User: The target is apoptosis inhibitor 5 from Striga asiatica: MAGSHASEAYLARLHASAFGKAVGSAQMIPKFFKHFPELSEQALDQHISLCEDEELGVLVQAIRGLPLFCKDTPEHLVKIVDILGQLLIAGDIVERDAVHKALTTLLRQDVKSKF

The starting binder is an antibody Fv: VH: QVQLVQSGAEVKKPGSSVKVSCKASGGSFKHYLYSWVRQAPGQGLEWMGGIRKFYGTTNYAQKFQGRVTITADESTSTAYMELSSLRSEDTAVYYCARVRPLLKKGTMRVWGKGTTVTVSS VL: QSVLTQPPSVSAAPGQKVTISCSGSSSDIPNTSVSWYQQLPGTAPKLLIYDRGFHSSGIPDRFSGSKSGTSATLGITGLQTGDEADYYCGTRDKSNGDDGVFGGGTKLTVL

The two are predicted to dock like this:
């Protein structure tokens, strides 16, 4: 569960002024989230901060990753929907388009899990 | 890119009021928190208050409660800070800053250049 | 209300490394986002680091941030004379979320 080289690399991403900027962290944190449940609160907390970045490439990538925090761990759903709701009313059309797609992904995930 | 453009320097007499403006460009105006931070000569940063127009909420630091009024005008994308009953110790640079708070998080990512207010008799 | 404590000054030679600490007077620091701001002489503060260690746009890799326990740390390597500035840590009050809280600032001198 903990103490692997992969866990250390994931932790480094959580703590980094990431090489390749915040975009790299926005891609990797949600991708590997389910593999390190002991770091789940820290990982989500860091990722929410990336959703506040004003560089559009970082922001869109961070929003795109939000559904992955709920895929196999439904306890985060309410928080992720709340974040998406706050972001939906923000920003330009590209930002809102990313939020809309993320909400659609969450709805498909939730329907499948109940059937 | 987002910019915060503040009004020009002011020279005021004790007992008067000053109203500083902060015009934002880019993105949604009312979904952001606009904070006011001042800095007296040779001193650190001091938070004064802020406004979240979307929620219709304004918070003030206790030190300034009763003397500060923070408002916003969506139609011009401008936040305002008015400080009344000015004293010489209110001489400072007044900054506005923009925050996008999510789940009690957020940083002051964009800062205005500051407005120098000098209070002299 | 939360209090953030910073050393009043630090100094180091060009090319060296310096760290600036930021300590909370309560347990709120472990659960809040900590940011670092640089204020060059005569200028407005500028965001360097948000949420422990993410760079704001355009910030060089020699600036780093970390958080451990109730303390946050700004690290600057390869010091340059242009790094001479005041540095502030900041967070938001846990109870209100809207209140800005700043440390007292640290003056960095590059000798």
């Amino acid at each position: 569960m903990a103490g692997s080289h992969a866990s250390e690399a994931y932790l480094a991403r959580l703590h980094a002024s990431a090489f390749g900027k915040a975009v790299g962290s926005a891609q990797m944190i949600p991708k590997f989230f389910k593999h390190f449940p002991e770091l789940s609160e820290q990982a989500l907390d860091q990722h929410i901060s990336l959703c506040e970045d004003e560089e559009l490439g970082v922001l869109v990538q961070a929003i795109r990753g939000l559904p992955l925090f709920c895929k196999d761990t439904p306890e985060h759903l309410v928080k992720i929907v709340d974040i998406l709701g706050q972001l939906l009313i923000a920003g330009d059309i590209v930002e809102r388009d990313a939020v809309h797609k993320a909400l659609t992904t969450l709805l498909r995930q939730d329907v499948k899990s109940k059937f | 890119q987002v910019q915060l453009v503040q009004s020009g320097a002011e020279v005021k007499k004790p007992g008067s009021s000053v109203k500083v403006s902060c015009k934002a460009s880019g993105g949604s105006f009312k979904h952001y928190l606009y904070s006011w931070v001042r800095q007296a000569p040779g001193q650190g940063l001091e938070w004064m208050g802020g406004i979240r127009k979307f929620y219709g909420t304004t918070n003030y630091a206790q030190k300034f409660q009763g003397r500060v009024t923070i408002t916003a005008d969506e139609s011009t994308s401008t936040a305002y800070m008015e400080l009344s009953s000015l004293r010489s110790e209110d001489t400072a640079v007044y900054y506005c800053a923009r925050v996008r708070p999510l789940l009690k998080k957020g940083t002051m990512r964009v800062w205005g250049k500051g407005t120098t207010v000098t209070v002299s008799s | 209300q939360s209090v953030l404590t910073q050393p009043p000054s630090v100094s180091a030679a060009p090319g060296q490394k310096v760290t600036i600490s930021c300590s909370g007077s309560s347990s709120d620091i472990p659960n809040t986002s900590v940011s670092w701001y640089q204020q060059l002489p005569g200028t407005a503060p500028k965001l360097l680091i948000y949420d422990r260690g993410f760079h704001s746009s355009g910030i060089p890799d020699r600036f780093s941030g970390s958080k451990s326990g109730t303390s946050a740390t700004l690290g600057i390597t390869g010091l340059q004379t242009g790094d001479e500035a005041d540095y502030y840590c900041g967070t938001r009050d846990k109870s209100n979320g809207d209140d800005g809280v700043f440390g007292g600032g640290t003056k960095l001198t590059v000798l």

Where do they meet?

Reply: Nothing here is measured: the structures and the effects on binding all come from prediction. Numbering runs sequentially along each chain, not by an antibody scheme. I label binder residues heavy or light; unlabelled residues are the target's.

The site is largely helical, with an acidic stretch from Asp45 to Glu55 and a more hydrophobic patch around Ile83, Leu87 and Ile89. In CDR-H3, heavy Arg98, Arg100 and Lys105 form salt bridges with Glu54, Glu95 and Asp45 respectively, while heavy Leu102 and Leu103 lie against the patch. Light CDR-L2 and its neighboring framework meet Gln46, Ser49, Leu50 and Asp53. This design is the first baseline.

User: In the first trial, does heavy R100K/K105R leave the predicted affinity intact?

Reply: No, predicted affinity drops. Heavy Arg100 pairs with Glu95, and heavy Lys105 with Asp45 and Ser49. Both substitutions preserve the positive charge, but the variant cannot be placed reliably, so contacts do not explain the loss.

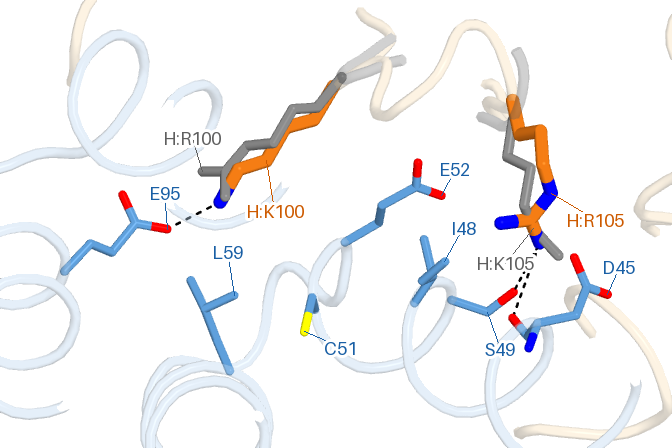
Heavy R100K/K105R near Asp45, Ser49 and Glu95, with old side chains gray, new ones orange and target residues blue. Each close-up shows one of several predicted models, with close polar atoms joined by dashes; only those that persist from model to model count as bonds in the text.

User: Might the heavy S28Q/L103Y/R109N variant be expected to bind more poorly?

Reply: Yes, much poorer binding is expected. Heavy Ser28 only grazes Gly91, but heavy Leu103 rests against Lys79 and Ile83, and heavy Arg109 hydrogen-bonds to the Glu52 backbone. The new pose is uncertain; tyrosine's bulk or the loss of a charge beside Glu52 and Glu54 could be responsible.

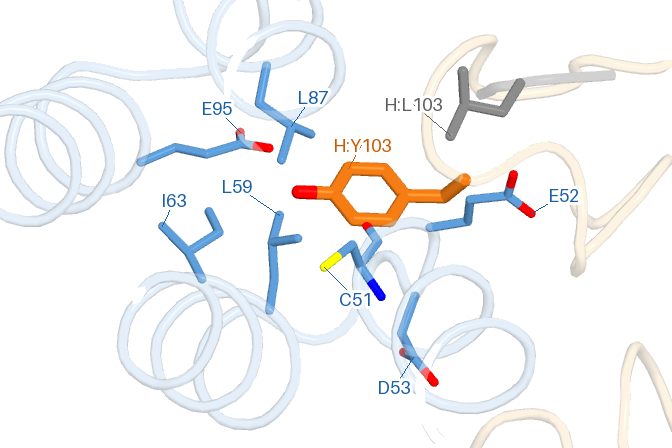
Heavy L103Y laid onto the baseline pose, with Cys51, Glu52, Leu87 and Glu95.

User: Tell me whether heavy H31L/L102K/R109N gains or loses predicted affinity.

Reply: It loses a great deal in the prediction, and no dependable pose emerges. The substitutions remove the side chains of heavy His31, which hydrogen-bonds to the Ile89 backbone, and heavy Arg109. They also put a charge where heavy Leu102 nestles among Cys51, Glu52, Gln86 and Leu87, which may be costly if it is buried.

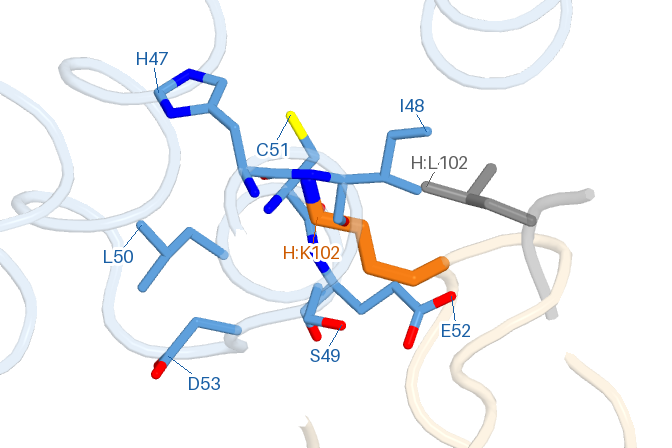
Heavy L102K laid onto the baseline pose, near Ile48, Cys51 and Glu52.

User: Does heavy Y32R/R109L with light F54W preserve the predicted affinity?

Reply: No, it falls. In the baseline, heavy Tyr32 brushes Glu54 and light Phe54 lies against Ser25 and Leu50; the variant's contacts are unresolved. Like asparagine, leucine at heavy 109 gives up a positive charge beside the glutamates, a plausible common factor.

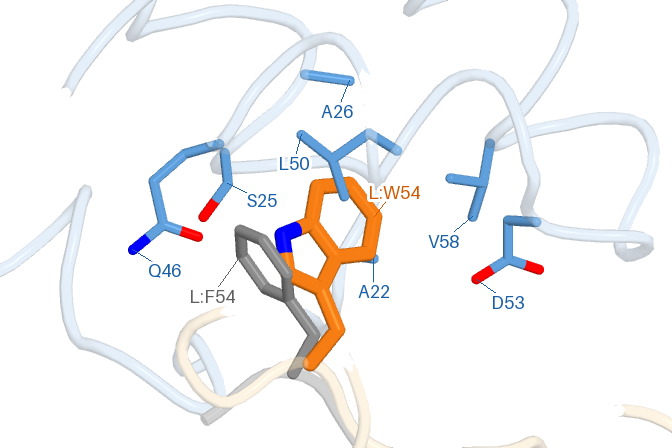
Light F54W laid onto the baseline pose, near Ser25, Gln46 and Leu50.

User: Should we expect poorer binding from heavy P101L with light G53A?

Reply: Yes, far poorer binding is expected, with no trustworthy pose. Heavy Pro101 only skims Glu52 and Gln86, and light Gly53 skims His15 to Ser17. Such faint contacts explain little, but proline and glycine may be setting the shapes of their loops.

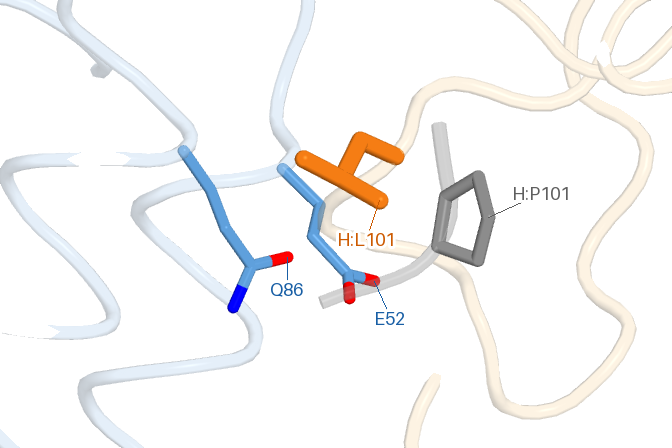
Heavy P101L laid onto the baseline pose, beside Glu52 and Gln86.

User: Does heavy R98K with light Y50T/F54D gain or lose modelled affinity?

Reply: It loses heavily in the model. Heavy Arg98 pairs with Glu54, light Tyr50 hydrogen-bonds to Asp53, and light Phe54 covers Leu50. What replaces these contacts is unclear, though aspartate seems a poor cover for leucine on an already acidic face.

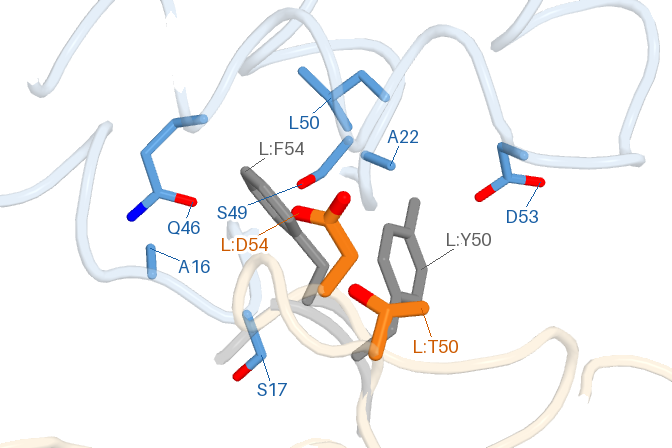
Light Y50T/F54D laid onto the baseline pose, near Ser49, Leu50 and Asp53.

User: Is predicted affinity intact after light G53L/F54M?

Reply: No, it declines, and the pose is again doubtful. Leucine adds bulk where light Gly53 approaches His15 to Ser17, and methionine replaces the ring against Ser25 and Leu50. Either might unsettle CDR-L2.

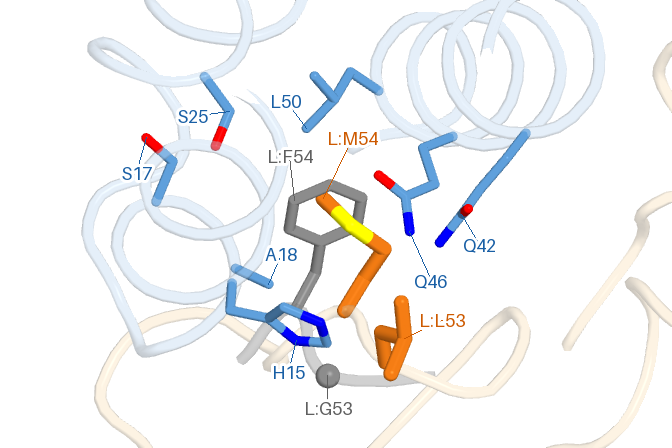
Light G53L/F54M near His15, Ser17, Ser25 and Leu50.

User: Might heavy R52Y/K105R with light Y50N be expected to bind more poorly?

Reply: No; it should bind better. Light Asn50 hydrogen-bonds to Ser49, whereas the tyrosine bonded to Asp53. Heavy Arg105 keeps the Asp45 salt bridge but leaves Ser49, and heavy Tyr52 just reaches Gln86, where arginine made no lasting contact. Light Asp51 also trades its unfavorable neighbor Asp45 for Glu52. The gain may reflect this broader resettling, and no single substitution can claim it. All three enter the baseline.

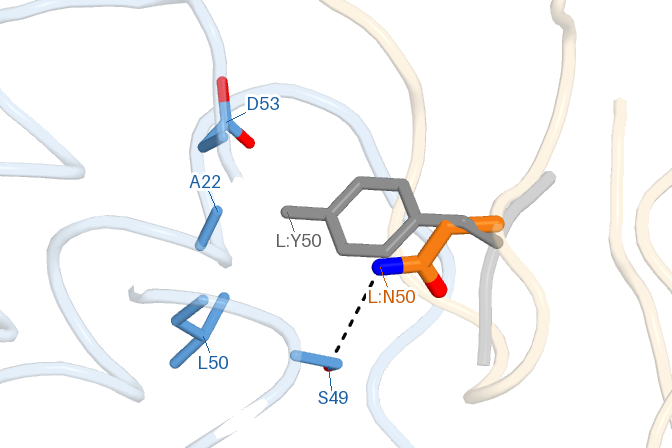
Light Y50N near Ser49, Leu50 and Asp53.

User: Tell me whether heavy T107N with light S57R gains or loses predicted affinity.

Reply: It loses predicted affinity. Light Ser57 hydrogen-bonds to Glu55, while the arginine forms salt bridges with both Asp53 and Glu55. Heavy Thr107 has no stable contact, and the asparagine merely brushes Glu52. The new contacts look favorable, so they do not account for the loss.

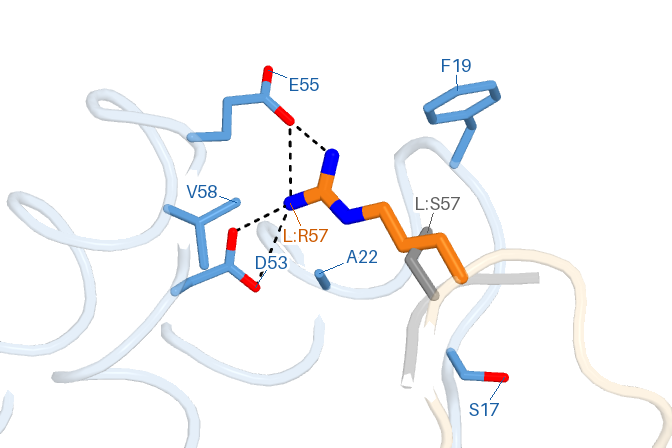
Light S57R near Asp53 and Glu55, with the old binder laid onto the new pose.

User: Does heavy R100K with light S57R leave the predicted affinity intact?

Reply: It actually increases in the prediction. Light Arg57 again bridges Asp53 and Glu55. Heavy Lys100 keeps the arginine's contact with Glu52 and salt bridge to Glu95, though heavy Arg109 loses its bond to the Glu52 backbone. The added charge pairing plausibly helps, which would point to T107N as the previous trial's liability, but R100K may contribute too. Both substitutions join the baseline.

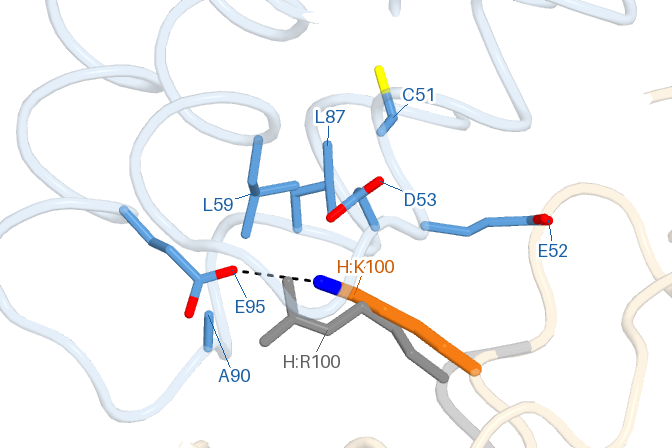
Heavy R100K near Cys51, Glu52 and Glu95.

User: Would heavy Y32V/F54Y/L102Y be expected to bind more poorly?

Reply: Yes, much poorer binding is expected. Heavy Tyr102 gains Ala90 and a hydrogen bond to Glu95, but gives up the leucine's contacts with Ile48, Cys51 and Gln86. Heavy Tyr54 retains only a faint touch on Ile89, and heavy Val32 loses the slight contact with Glu54. A new hydrogen bond apparently cannot repay the lost nonpolar fit.

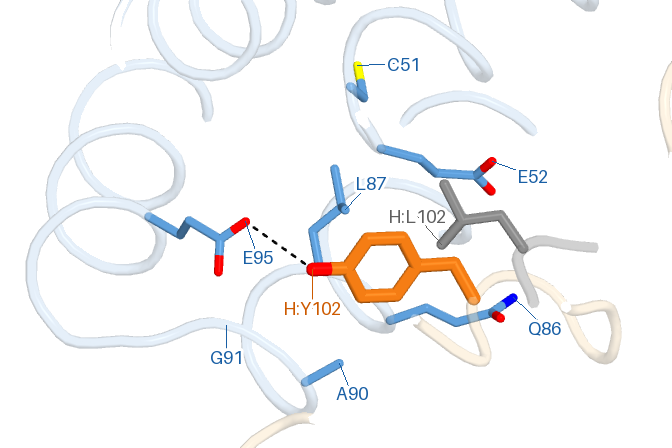
Heavy L102Y among Cys51, Glu52, Leu87, Ala90 and Glu95.

User: Does heavy K100R with light F54W gain or lose computed affinity?

Reply: It loses computed affinity. Arginine at heavy 100 keeps the Glu95 salt bridge but drops the contact with Glu52. Light Phe54 now lies against Asp45 and Gln46; tryptophan keeps Gln46 and shifts toward Leu14, His15 and Ala16. The larger ring reaches further without necessarily fitting better, though either substitution could be the cause.

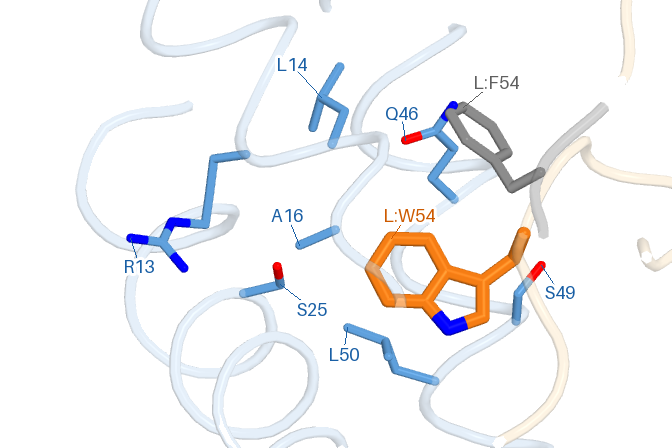
Light F54W near Leu14, Ala16 and Gln46.

User: Does predicted affinity stay intact with heavy H31S and light H55R?

Reply: It actually rises in the prediction. Light His55 has no lasting contact, whereas arginine hydrogen-bonds to Ser17 and the His15 backbone. Heavy position 31 moves from Ile89 to Ala90, and heavy Arg109 regains its bond to the Glu52 backbone. Arginine's reach into the target's loop is a likely contributor, though it is not isolated. Both substitutions pass into the baseline.

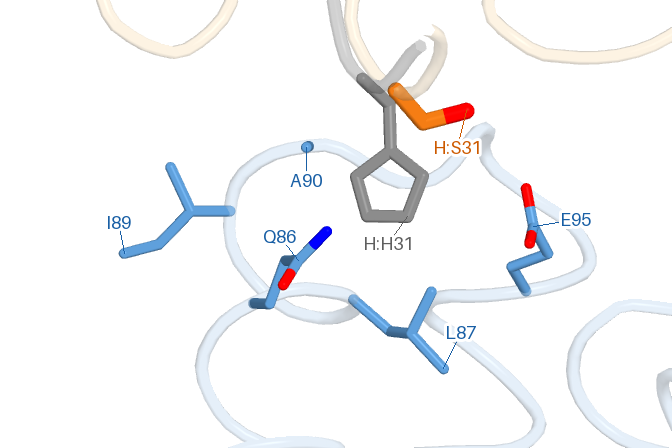
Heavy H31S near Ile89 and Ala90.

User: Might heavy K104G/T107N/M108F be expected to bind more poorly?

Reply: Yes, poorer binding is expected. None of these positions holds a steady target contact before or after. Elsewhere, heavy Arg105 gains Ile48 and light Arg55 gains Phe19, but light Asn50 loses its bond to Ser49 and heavy Ser28 leaves Asp92. The effect seems indirect, perhaps through the shape of CDR-H3.

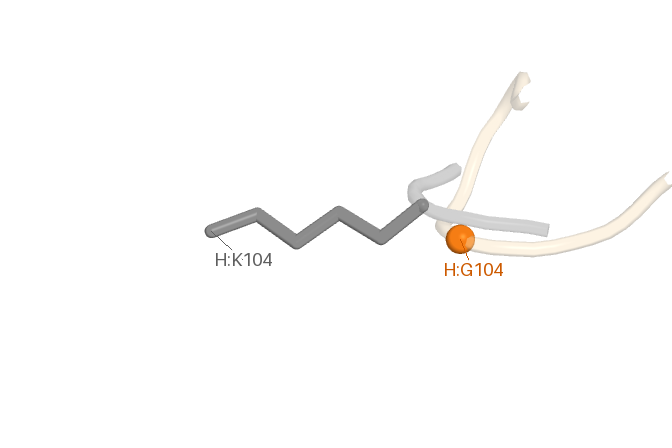
Heavy K104G, with no target residue close enough to be drawn.

User: Tell me whether heavy K53P/T107N gains or loses predicted affinity.

Reply: It suffers a large predicted loss. Heavy position 53 stays clear of the target, and heavy Asn107 only grazes Glu52. Despite new contacts with Ile48, the hydrogen bonds from heavy Lys100 to the Cys51 backbone and from light Asn50 to Ser49 disappear. Proline may distort CDR-H2, and T107N again accompanies a decline.

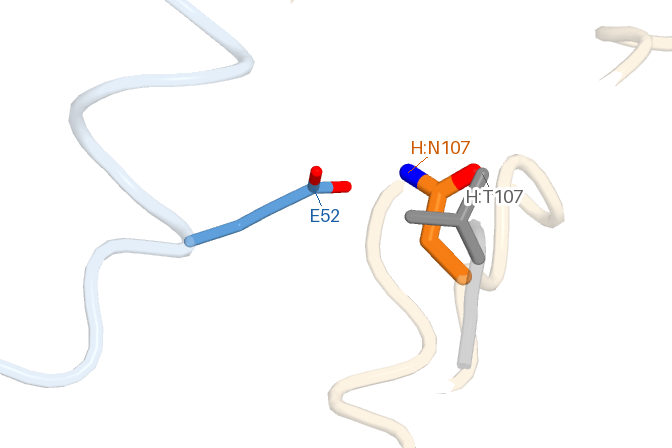
Heavy T107N beside Glu52.

User: Does heavy P101Q with light R55H/R57F leave the modelled affinity intact?

Reply: No, modelled affinity drops. Light His55 touches Ala18 but lacks the arginine's bonds to His15 and Ser17. Light Phe57 keeps a contact with Ala22 while losing Phe19 and the Asp53 salt bridge. Heavy Gln101 skims Gln86 just as proline does. The lost polar contacts suggest that these light positions suit long hydrogen-bond donors better than rings.

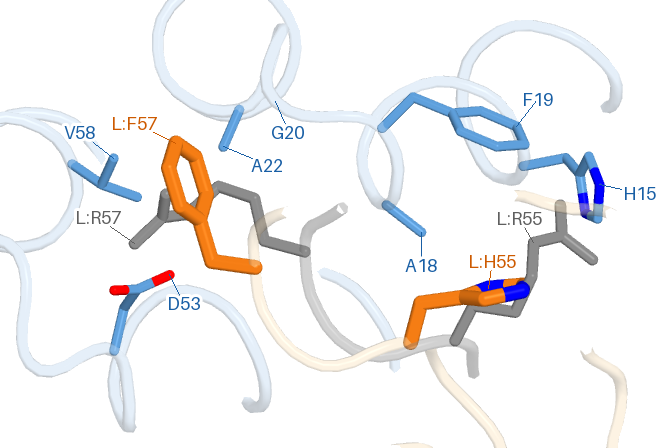
Light R55H/R57F near His15, Ala18, Phe19, Ala22 and Asp53.

User: Should we expect poorer binding from heavy K30R with light S33Y?

Reply: No; binding should be similar, and the baseline stays. Heavy Lys30 brushes Ile89 and Ala90, while arginine hydrogen-bonds to the Gly91 backbone but approaches the target's Arg96. Heavy Ser31 gains hydrogen bonds too, so repulsion may offset the additions. Light position 33 makes no steady contact either way.

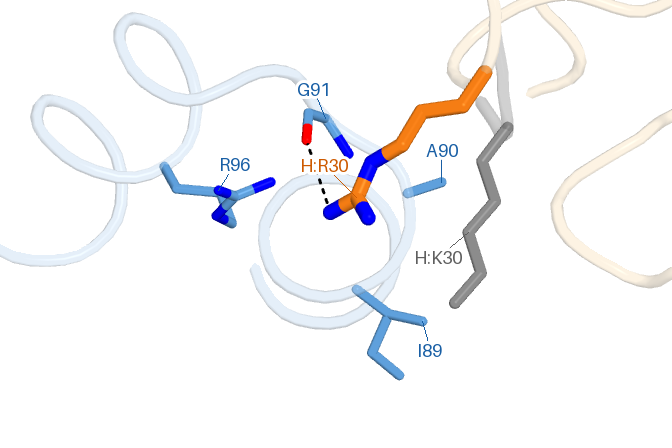
Heavy K30R near Gly91 and Arg96.

User: Which design comes out best overall?

Reply: The one carrying heavy H31S/R52Y/R100K/K105R and light Y50N/H55R/S57R. It is predicted to bind far better than the start, with a confidently modelled interface. It includes both substitutions from the first trial, a reminder that effects can depend on the surrounding sequence.

Its sequence is: VH: QVQLVQSGAEVKKPGSSVKVSCKASGGSFKSYLYSWVRQAPGQGLEWMGGIYKFYGTTNYAQKFQGRVTITADESTSTAYMELSSLRSEDTAVYYCARVKPLLKRGTMRVWGKGTTVTVSS VL: QSVLTQPPSVSAAPGQKVTISCSGSSSDIPNTSVSWYQQLPGTAPKLLINDRGFRSRGIPDRFSGSKSGTSATLGITGLQTGDEADYYCGTRDKSNGDDGVFGGGTKLTVL

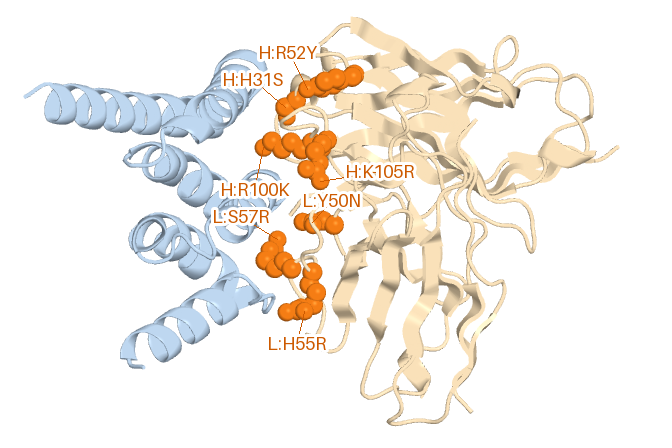
The whole final complex, with the target pale blue, the binder pale orange and side chains that differ from the start as orange spheres.

User: What does this target want from a binder?

Reply: The predictions favor long, positive side chains facing its acidic residues: heavy Lys100 at Glu95, heavy Arg109 at Glu52, light Arg52 at Asp45 and light Arg57 at Asp53. They favor hydrogen bonds from light Arg55 to His15 and Ser17, light Asn50 to Ser49, and heavy Tyr52 to Gln86. Nonpolar contact comes from heavy Leu102 and Leu103 around Ile83, heavy Phe54 at Ile89, and light Phe54 near Gln46, with a small heavy Ser31 beside Ala90.

Since substitutions always come in groups, the cautions are inferences. The predictions disfavor charged or bulky replacements for the two leucines, neutral residues at heavy 109, and replacing light Phe54. They also favor leaving heavy Pro101, heavy Thr107 and light Gly53 alone, since residues with little target contact may still hold the binding loops in shape.